The target is the calcium-binding protein NCS-1, a member of the EF-hand family. The binding site is a largely hydrophobic groove formed by helices and loops, with polar residues along its rim.

Target sequence: MGKSQSKLTTEELRELQECTKFDRKELQQWYKGFIKDCPSGELDKPEFQKIYKQFFPFGDPSTFADHVFKVFDANGNGKIEFKEFIVALSVTSRGELEDKLKWAFQLYDIDDNNSITFDEMLSIVDAIYKMVGTMVKLPPDEDTPEKRVTKIFSLMDKDKNGELTFEEFKEGSLKDPTIVQALSLYDGLV

The binder is a nanobody, which begins by engaging the groove mainly through its CDR3 loop.

Starting sequence: QVQLQESGGGLVQAGDSLRLSCAASGRTISSLFIGWFRQAPGKEREFVAASALGENYADSVKGRFTISRNNAKNTVYLQMNSLKPEDTAVYYCVAAGSLLEFSFLKRSDGGYWGQGTQVTVSS

In silico complex, binder last:
């Protein structure tokens, strides 16, 4: 990325078009906004948490924001650059269902070991519930984090070992429209 | 992909009410984070209200403004009560796929924006 440039270069646009579903005009529009809010070209974790607090002022969004930050921070350097930002937005806002499921799997797979334990999923769902609080009316059979995670695992964990591989996660989501609907309910939080 | 058209703005007196409408086309609003921003002359855009996982409002409008949606008509509404001169602005309907998209729309040309509708509140 250029320093305090007002526009992405032609080479930067080409690279971002290859890895996102945004066209050149859209990429320039997002870049302009990103640099206005993050003049350094980098978004750190405290700034990321503030974004969530603006929309959930009566909840506690800090834990959820930290989990999302880790997924956005693809190179693990503690900062989100425009490329990482726009790639994640492309997946979450314009991705195909499988791409969205891969992103969701990465969010739940806190240890990044290619499986989701019950406790890992519970951590993320609990963070979501703490963030939204009473802003969202939840179905009675999913009105606690434990109920929701138990329901998901009962439908997806084929060998009952308390862990989900991506394939189990994907197959369960595709087979049960209720699970796809539940995942879609909160995918806009990122 | 998404086109937004606002209506319902106008000139009113302090204390009056107005209802803004935002009709969407190209995509169903059930899959979108939709809301309202406003911009007064010489000021930055500011968040007003959002409808997605629930209703969120800027502190300056809480208790006075109500956002709602009609998915069948693919339309979002902003009911504005007890209007004040400070509410004078161009009101923009905006759609995004996520919360983070909304957070950067304050100073961005990103996302999907309507043309805006003027609301003027005289004292």
């Amino acid at each position: 990325m250029g320093k305090s440039q007002s526009k992405l270069t032609t080479e930067e646009l080409r690279e971002l078009q290859e890895c996102t579903k945004f066209d050149r005009k859209e990429l320039q529009q997002w870049y302009k906004g990103f640099i206005k809010d993050c003049p350094s070209g980098e978004l750190d974790k405290p700034e990321f948490q503030k974004i969530y607090k603006q929309f959930f002022p009566f909840g506690d969004p800090s834990t959820f924001a930290d989990h999302v930050f880790k997924v956005f921070d693809a190179n693990g350097n503690g900062k989100i650059e425009f490329k990482e930002f726009i790639v994640a937005l492309s997946v979450t806002s314009r991705g195909e269902l499988e791409d969205k499921l891969k992103w969701a799997f990465q969010l739940y797979d806190i240890d990044d070991n290619n499986s989701i334990t019950f406790d890992e999923m519970l951590s993320i769902v609990d963070a979501i519930y703490k963030m939204v609080g009473t802003m969202v009316k939840l179905p009675p059979d999913e009105d606690t984090p434990e109920k929701r995670v138990t329901k998901i695992f009962s439908l997806m964990d084929k060998d009952k070992n308390g862990e989900l591989t991506f394939e189990e996660f994907k197959e369960g989501s595709l087979k049960d429209p209720t699970i796809v609907q539940a995942l879609s309910l909160y995918d806009g939080l990122v | 992909q998404v086109q937004l058209q606002e209506s319902g703005g106008g000139l009113v007196q302090a204390g009056d009410s107005l209802r803004l409408s935002c009709a969407a086309s190209g995509r169903t609003i059930s899959s979108l984070f939709i809301g309202w921003f406003r911009q007064a002359p010489g000021k930055e855009r500011e968040f007003v209200a959002a409808s997605a996982l629930g209703e969120n409002y800027a502190d300056s409008v809480k208790g006075r403004f109500t956002i709602s949606r009609n998915n069948a008509k693919n339309t979002v509404y902003l009911q504005m009560n007890s209007l004040k001169p400070e509410d004078t602005a161009v009101y923009y309907c905006v759609a995004a796929g996520s919360l983070l998209e909304f957070s950067f729309l304050k100073r961005s040309d990103g996302g999907y924006w309507g043309q805006g509708t003027q609301v003027t509140v005289s004292s």

All structures and outcomes here come from computation, not from experiment. Residues are numbered sequentially along each chain, not by an antibody scheme. Each variant is made from the working design, the best so far, and compared with it.

## Variant 1: N56F

Q: The binder's Asn56, in CDR2, rests against the target's Met135. Is N56F predicted to be a stronger or weaker binder than the working design?

A: Neither, about on par. Phe56 keeps that contact and reaches the target's Phe55, while the binder's Phe104 loses the target's Phe34. The changes may offset each other, and the starting design stays.

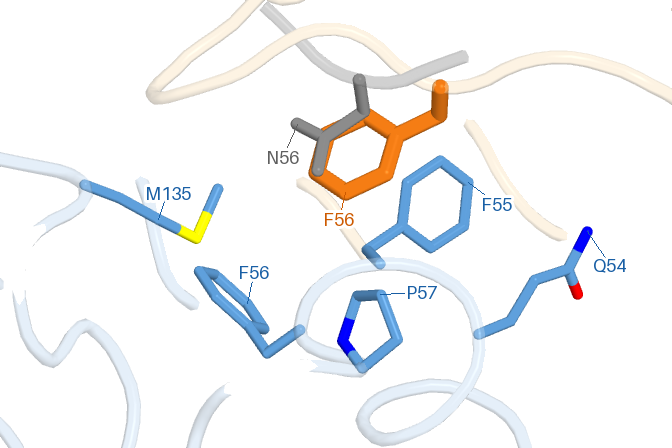
N56F near the target's Phe55 and Met135, with the old side chain gray, the new one orange and target residues blue. These views use one predicted model apiece and draw its polar contacts as dashes; the text goes by what most predictions agree on, which may be fewer bonds.

## Variant 2: E101K

Q: In CDR3, Glu101 lies against the target's Trp30 and Leu89 and hydrogen-bonds to Ser93. Does E101K weaken or strengthen the predicted grip?

A: It weakens it, and no reliable pose emerges. Lysine reverses the charge and cannot accept a hydrogen bond, which may make it a poor partner for the target's Ser93.

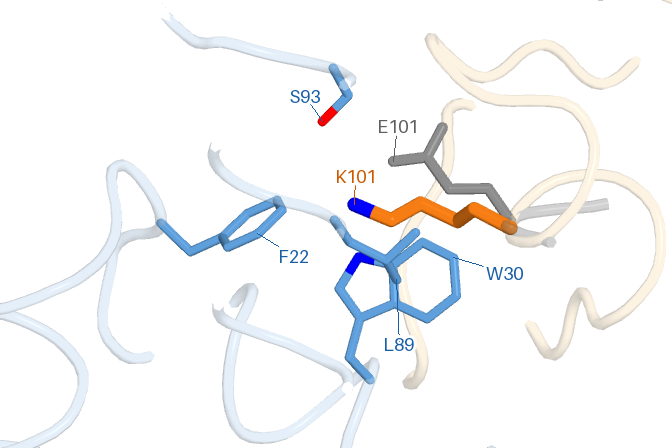
E101K laid onto the earlier pose, with the target's Trp30, Leu89 and Ser93.

## Variant 3: L99P

Q: The binder's Leu99 touches the target's Tyr52, Phe55, Phe56 and Leu189, and their backbones share a hydrogen bond at the target's Gly188. Which way does L99P move predicted binding?

A: Downward, with the binding geometry left uncertain. Proline has less hydrophobic reach, restricts the backbone and lacks an amide hydrogen, any of which could unsettle CDR3.

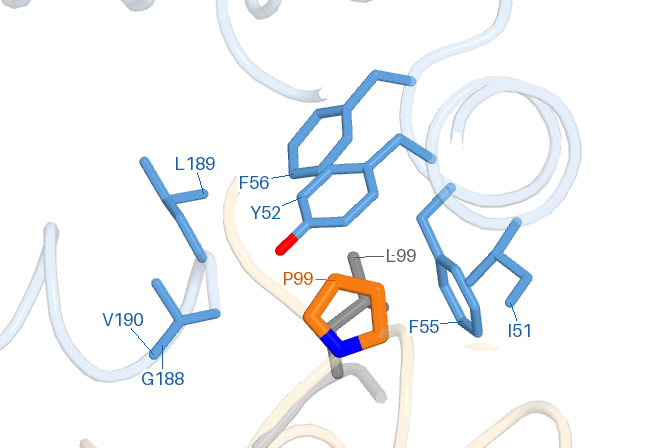
L99P among the target's Tyr52, Phe55, Phe56, Gly188 and Leu189.

## Variant 4: G97A+S103D

Q: The binder's Gly97 grazes the target's Ser93 and Gly188, while its Ser103 meets the target's Phe55. Would G97A+S103D be preferred for engaging the target?

A: No, the working design is predicted to bind better, and the variant has no dependable pose. A charge beside an aromatic ring could be costly, as could a methyl group in a tight loop, but the two effects cannot be separated.

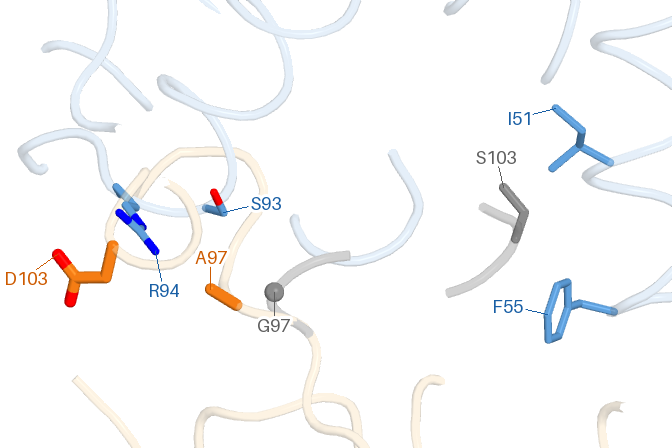
G97A+S103D laid onto the earlier pose, with the target's Ile51, Phe55, Ser93 and Arg94.

## Variant 5: Y112V

Q: Tyr112, late in CDR3, hydrogen-bonds to the target's Arg94. Is Y112V expected to bind more strongly or more weakly?

A: Neither, it is roughly level. Val112 makes no lasting target contact, and the binder's Ser98 and Phe104 each lose an interaction. The bond to Arg94 appears dispensable, perhaps because water can replace it. The working design keeps its tyrosine.

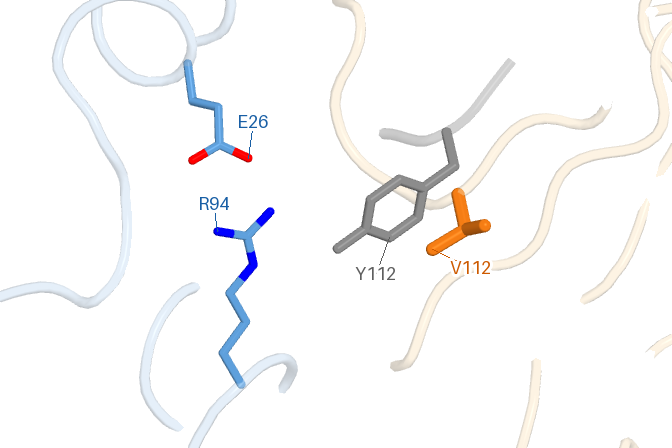
Y112V with the target's Glu26 and Arg94.

## Variant 6: I34V+N56Q

Q: The binder's Ile34, in CDR1, has no regular target contact, and its Asn56 touches the target's Met135. Does I34V+N56Q loosen or tighten the modelled grip?

A: It tightens it, and this becomes the working design. Val34 stays off the interface, while the longer Gln56 moves to the target's Phe55. The binder's Ser108 also picks up the target's Trp30. Phenylalanine at position 56 reached Phe55 without benefit, so that contact alone is an unlikely explanation, and neither mutation can yet take the credit.

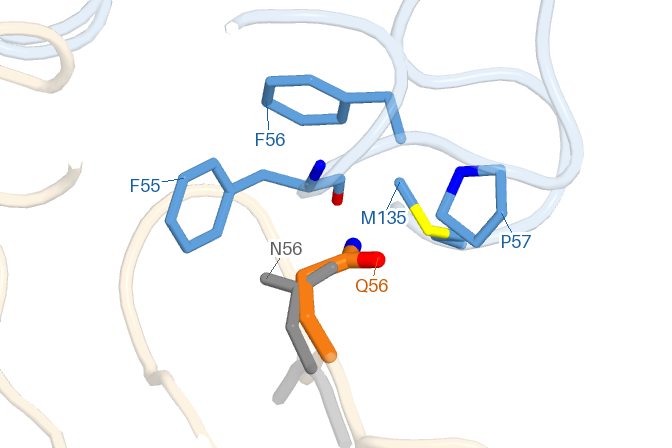
N56Q with the target's Phe55, Phe56 and Met135.

## Variant 7: E101W+F102Y

Q: The binder's Glu101 contacts the target's Trp30, Leu89 and Ser93, and its Phe102 leans on the target's Phe55. In which direction does E101W+F102Y shift predicted binding?

A: Sharply downward, without a trustworthy pose. Tryptophan may be too bulky for the glutamate's place, or tyrosine's hydroxyl may be buried without a partner. Either or both could be responsible.

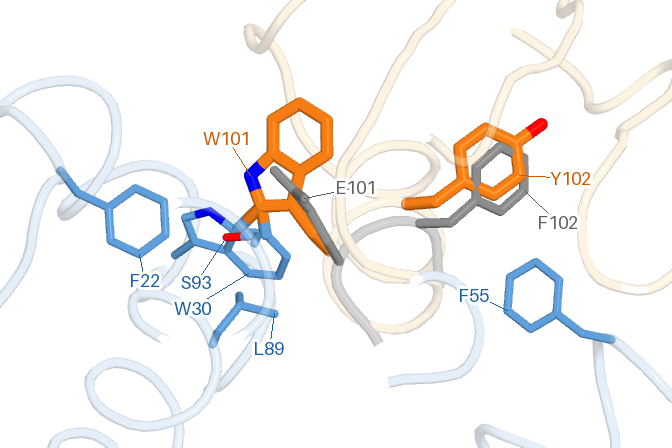
E101W+F102Y with the target's Trp30, Phe55, Leu89 and Ser93.

## Variant 8: S103L+G110F

Q: The binder's Ser103 sits against the target's Phe55, and its Gly110 brushes the target's Gln29 and Trp30. Would S103L+G110F be preferred over the working design?

A: No, the working design is predicted to bind far better, and the variant cannot be placed with confidence. Both mutations add bulk to CDR3, so crowding is plausible, but this pair alone does not show where.

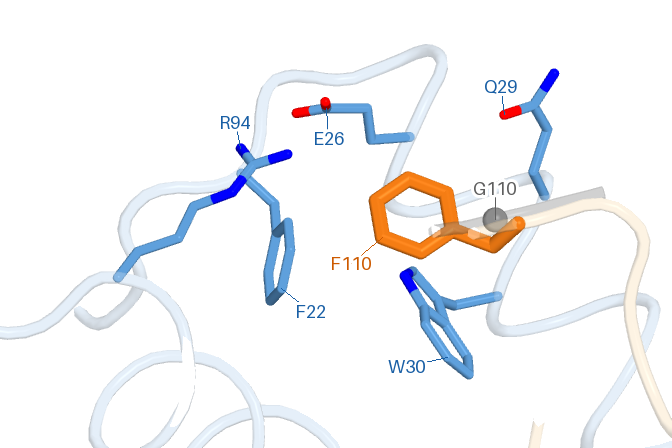
G110F with the target's Glu26, Gln29 and Trp30.

## Variant 9: S103L

Q: The binder's Ser103 contacts only the target's Phe55. Is S103L alone predicted to give a stronger or weaker binder?

A: Much stronger, and it is carried forward. Leu103 lies against both Tyr52 and Phe55 of the target, taking over Tyr52 from the binder's Leu99. The binder's Phe33 also gains the target's Asp187. Leucine probably covers this aromatic wall better than a small polar serine. The result points to G110F as the trouble in the previous pair.

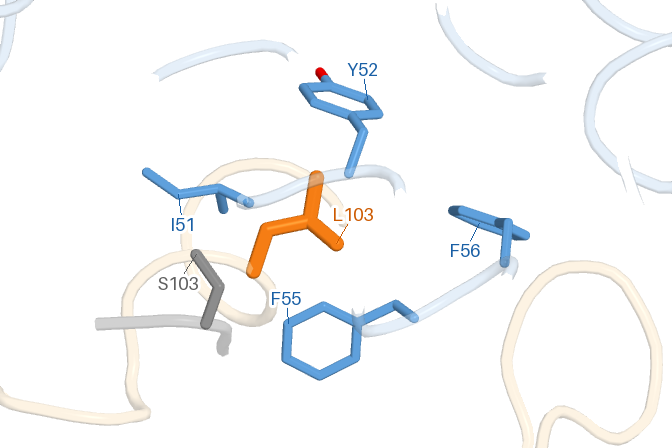
S103L with the target's Ile51, Tyr52, Phe55 and Phe56.

## Variant 10: L105M

Q: The binder's Leu105 packs against the target's Trp30. Does L105M weaken or strengthen the computed grip?

A: It strengthens it, and joins the working design. Met105 keeps the same partner, and the binder's neighboring Lys106 now touches and hydrogen-bonds to the target's Gln54. Flexible, unbranched methionine may fit the indole ring more easily and let the loop settle.

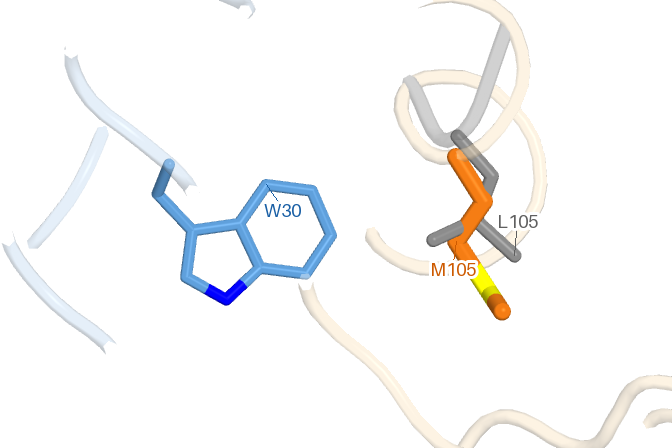
L105M beside the target's Trp30.

## Variant 11: S108G

Q: The binder's Ser108 hydrogen-bonds to the backbone of the target's Gln29 and touches Trp30. Which way does predicted binding go with S108G?

A: Steeply downward. Gly108 only skims the target's Gly33, and a salt bridge gained between the binder's Asp109 and the target's Lys32 does not compensate. Removing the side chain probably costs an anchor and loosens the loop.

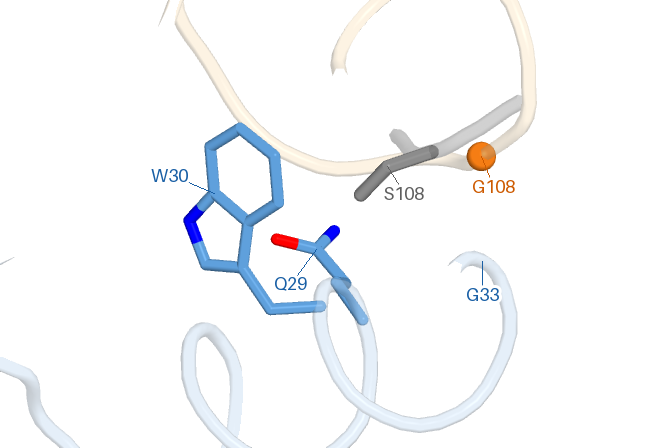
S108G with the target's Gln29, Trp30 and Gly33.

## Variant 12: G111L

Q: The binder's Gly111 makes only glancing contact with the target's Trp30. Would G111L be the preferred binder?

A: No, the working design is predicted to bind better. Leu111 reaches the target's Glu26 and Gln29, but the binder's Met105 leaves the target's Trp30. The binder's Leu100 also trades the target's Ala88 and Leu89 for Thr92 and Trp103. Added bulk at the polar rim seems to displace the loop.

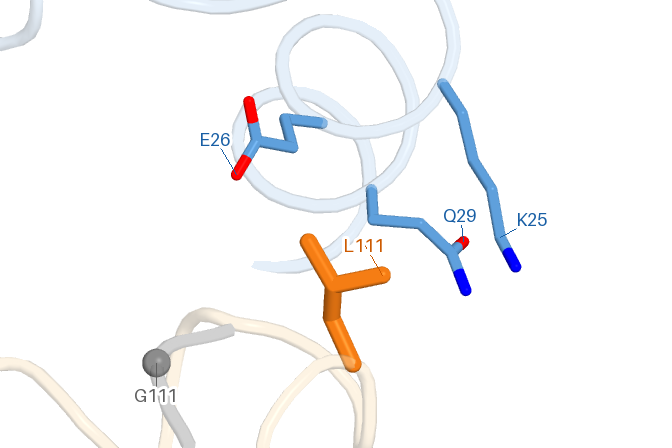
G111L with the old binder laid onto the new pose, near the target's Lys25, Glu26 and Gln29.

## Variant 13: S98Y

Q: In the working design, Ser98 hydrogen-bonds to the target's Thr92 and nestles against Thr92, Ser93 and Gly188. Is S98Y expected to bind more strongly or more weakly?

A: Far more weakly. Tyr98 keeps those neighbors but hydrogen-bonds to the target's Lys100 instead of Thr92. The binder's Leu100, Glu101 and Lys106 each lose a contact, suggesting that the large ring pushes CDR3 out of position.

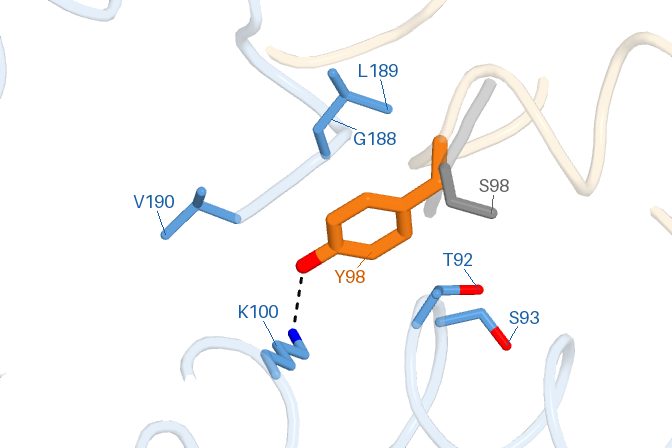
S98Y with the target's Thr92, Ser93, Lys100 and Gly188.

## Variant 14: S98T

Q: The binder's Ser98 again starts out bonded to the target's Thr92, beside Ser93 and Gly188. Does S98T loosen or tighten the predicted grip?

A: It loosens it greatly. Thr98 retains a hydroxyl yet loses the target's Thr92 altogether, and the binder's Leu100, Met105 and Lys106 shed contacts. Both replacements forfeit the same hydrogen bond, so even an extra methyl group may be too much here.

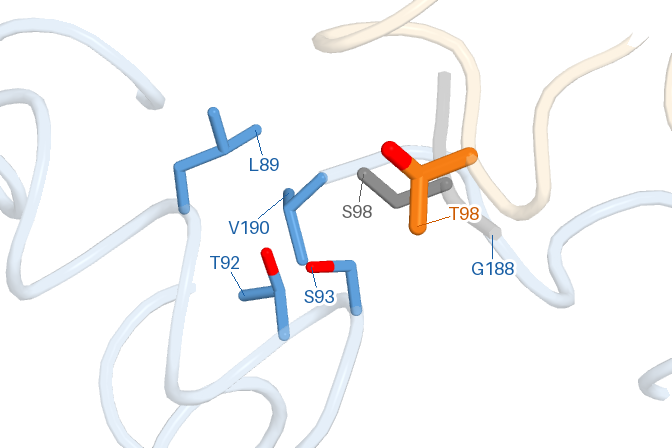
S98T with the target's Thr92, Ser93 and Gly188.

## Variant 15: A52L+S108G

Q: The binder's Ala52, in CDR2, has no persistent target contact, while its Ser108 holds the target's Gln29 backbone and Trp30. In which direction does A52L+S108G move modelled binding?

A: Downward. Leu52 reaches the target's Phe55, and salt bridges form with the target's Lys32 and Lys36, but Gly108 again lacks the serine's hydrogen bond. The drop is milder than with S108G alone, so A52L may offset part of it, though it is not tested by itself.

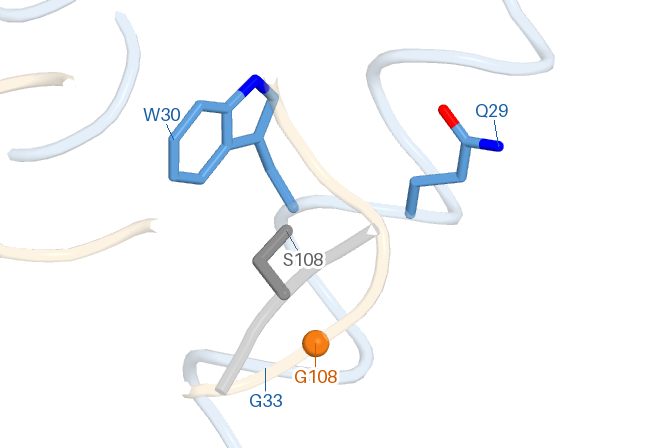
S108G with the target's Gln29, Trp30 and Gly33.

## Variant 16: F104Q

Q: The binder's Phe104 sits among the target's Leu43, Phe48, Ile51 and Phe85. Would F104Q be preferred for engaging the target?

A: No, the working design is predicted to bind much better, and the variant's pose is unresolved. A polar amide probably cannot fill this oily pocket or find hydrogen-bond partners within it.

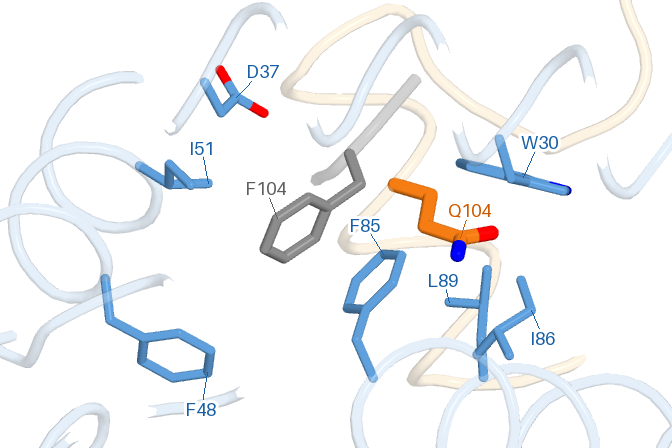
F104Q laid onto the earlier pose, with the target's Phe48, Ile51 and Phe85.

## Variant 17: Q56N

Q: The binder's Gln56 now rests on the target's Phe56. Is the reversion Q56N predicted to be a stronger or weaker binder?

A: Weaker. Asn56 touches the target's Phe55 and Met135 instead, while the binder's Asp59 and Lys62 lose the target's Phe58 and Met135, respectively. This isolates a benefit of glutamine in the current design, perhaps because its length positions the surrounding segment better.

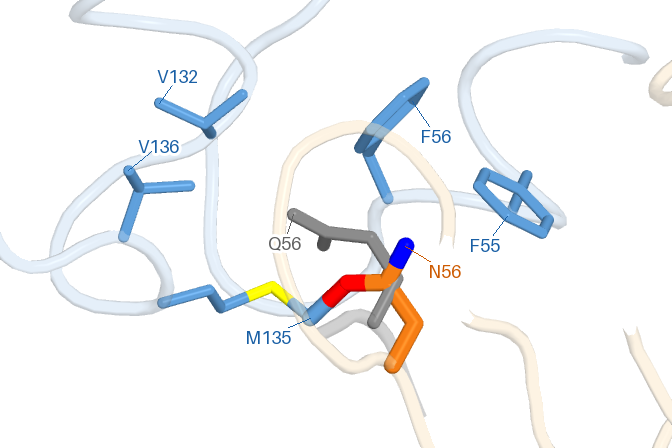
Q56N with the target's Phe55, Phe56 and Met135.

## Variant 18: L53V+G110N

Q: The binder's Leu53 contacts the target's Phe56 and Val132, and its Gly110 grazes the target's Gln29 and Trp30. Does L53V+G110N weaken or strengthen the expected grip?

A: It weakens it greatly. Val53 keeps the target's Val132 but swaps Phe56 for Leu189. Asn110 meets the target's Glu26, Gln29 and Trp30 and hydrogen-bonds to the Glu26 backbone. Meanwhile, the binder's Phe37, Gln56 and Asp59 lose aromatic partners. Shortening the leucine or crowding the rim could each shift the binder, so the blame cannot be assigned.

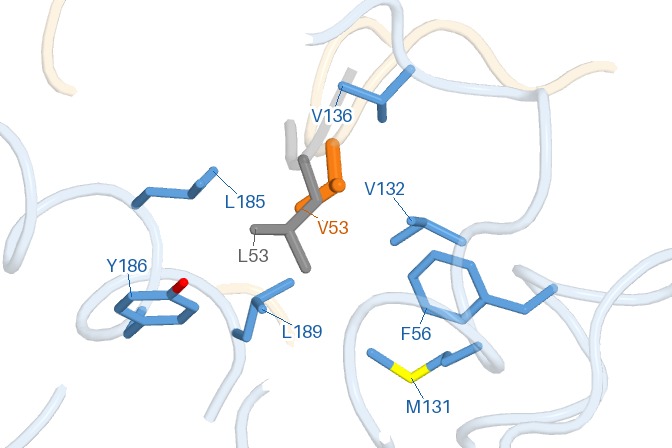
L53V with the target's Phe56, Val132 and Leu189.

## The resulting design

The best design overall is variant 10, carrying I34V+N56Q+S103L+L105M. It is predicted to bind far better than the starting nanobody, with a confidently modelled interface.

Final sequence: QVQLQESGGGLVQAGDSLRLSCAASGRTISSLFVGWFRQAPGKEREFVAASALGEQYADSVKGRFTISRNNAKNTVYLQMNSLKPEDTAVYYCVAAGSLLEFLFMKRSDGGYWGQGTQVTVSS

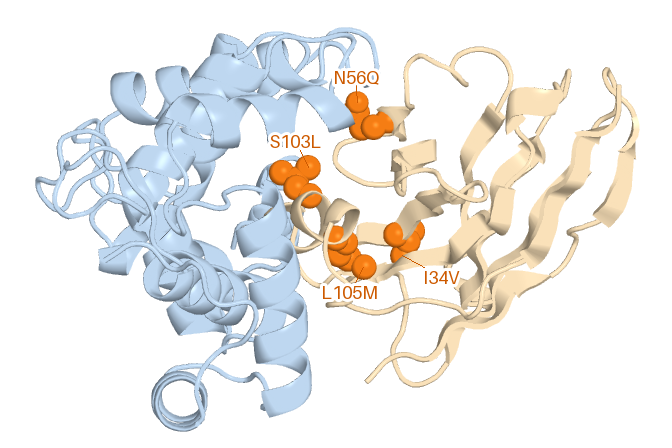
The final complex, with the target pale blue, the binder pale orange and the side chains that differ from the start as orange spheres.

## What this target wants

The predictions favor a hydrophobic CDR3 core. The binder's Phe104 fills the pocket around the target's Phe48, Ile51 and Phe85, its Leu103 covers Tyr52 and Phe55, and its Met105 lies on Trp30. Binder residues Leu99, Leu100 and Phe102 complete this surface.

Around that core, they favor precisely sized polar residues in the binder: Ser98 for the target's Thr92, Ser108 for the target's Gln29 backbone, and Gln56 beside the target's Phe56. Glutamate is preferred to lysine at binder position 101, whereas the binder's Tyr112 seemed replaceable in the starting design.

They disfavor proline at binder position 99, enlarging Ser98, stripping Ser108 and putting a polar amide at 104. Glycine looks safest at binder position 111 and probably at 110, although the latter changes only in pairs. New rim contacts and salt bridges do not improve predicted binding here when established anchors are lost.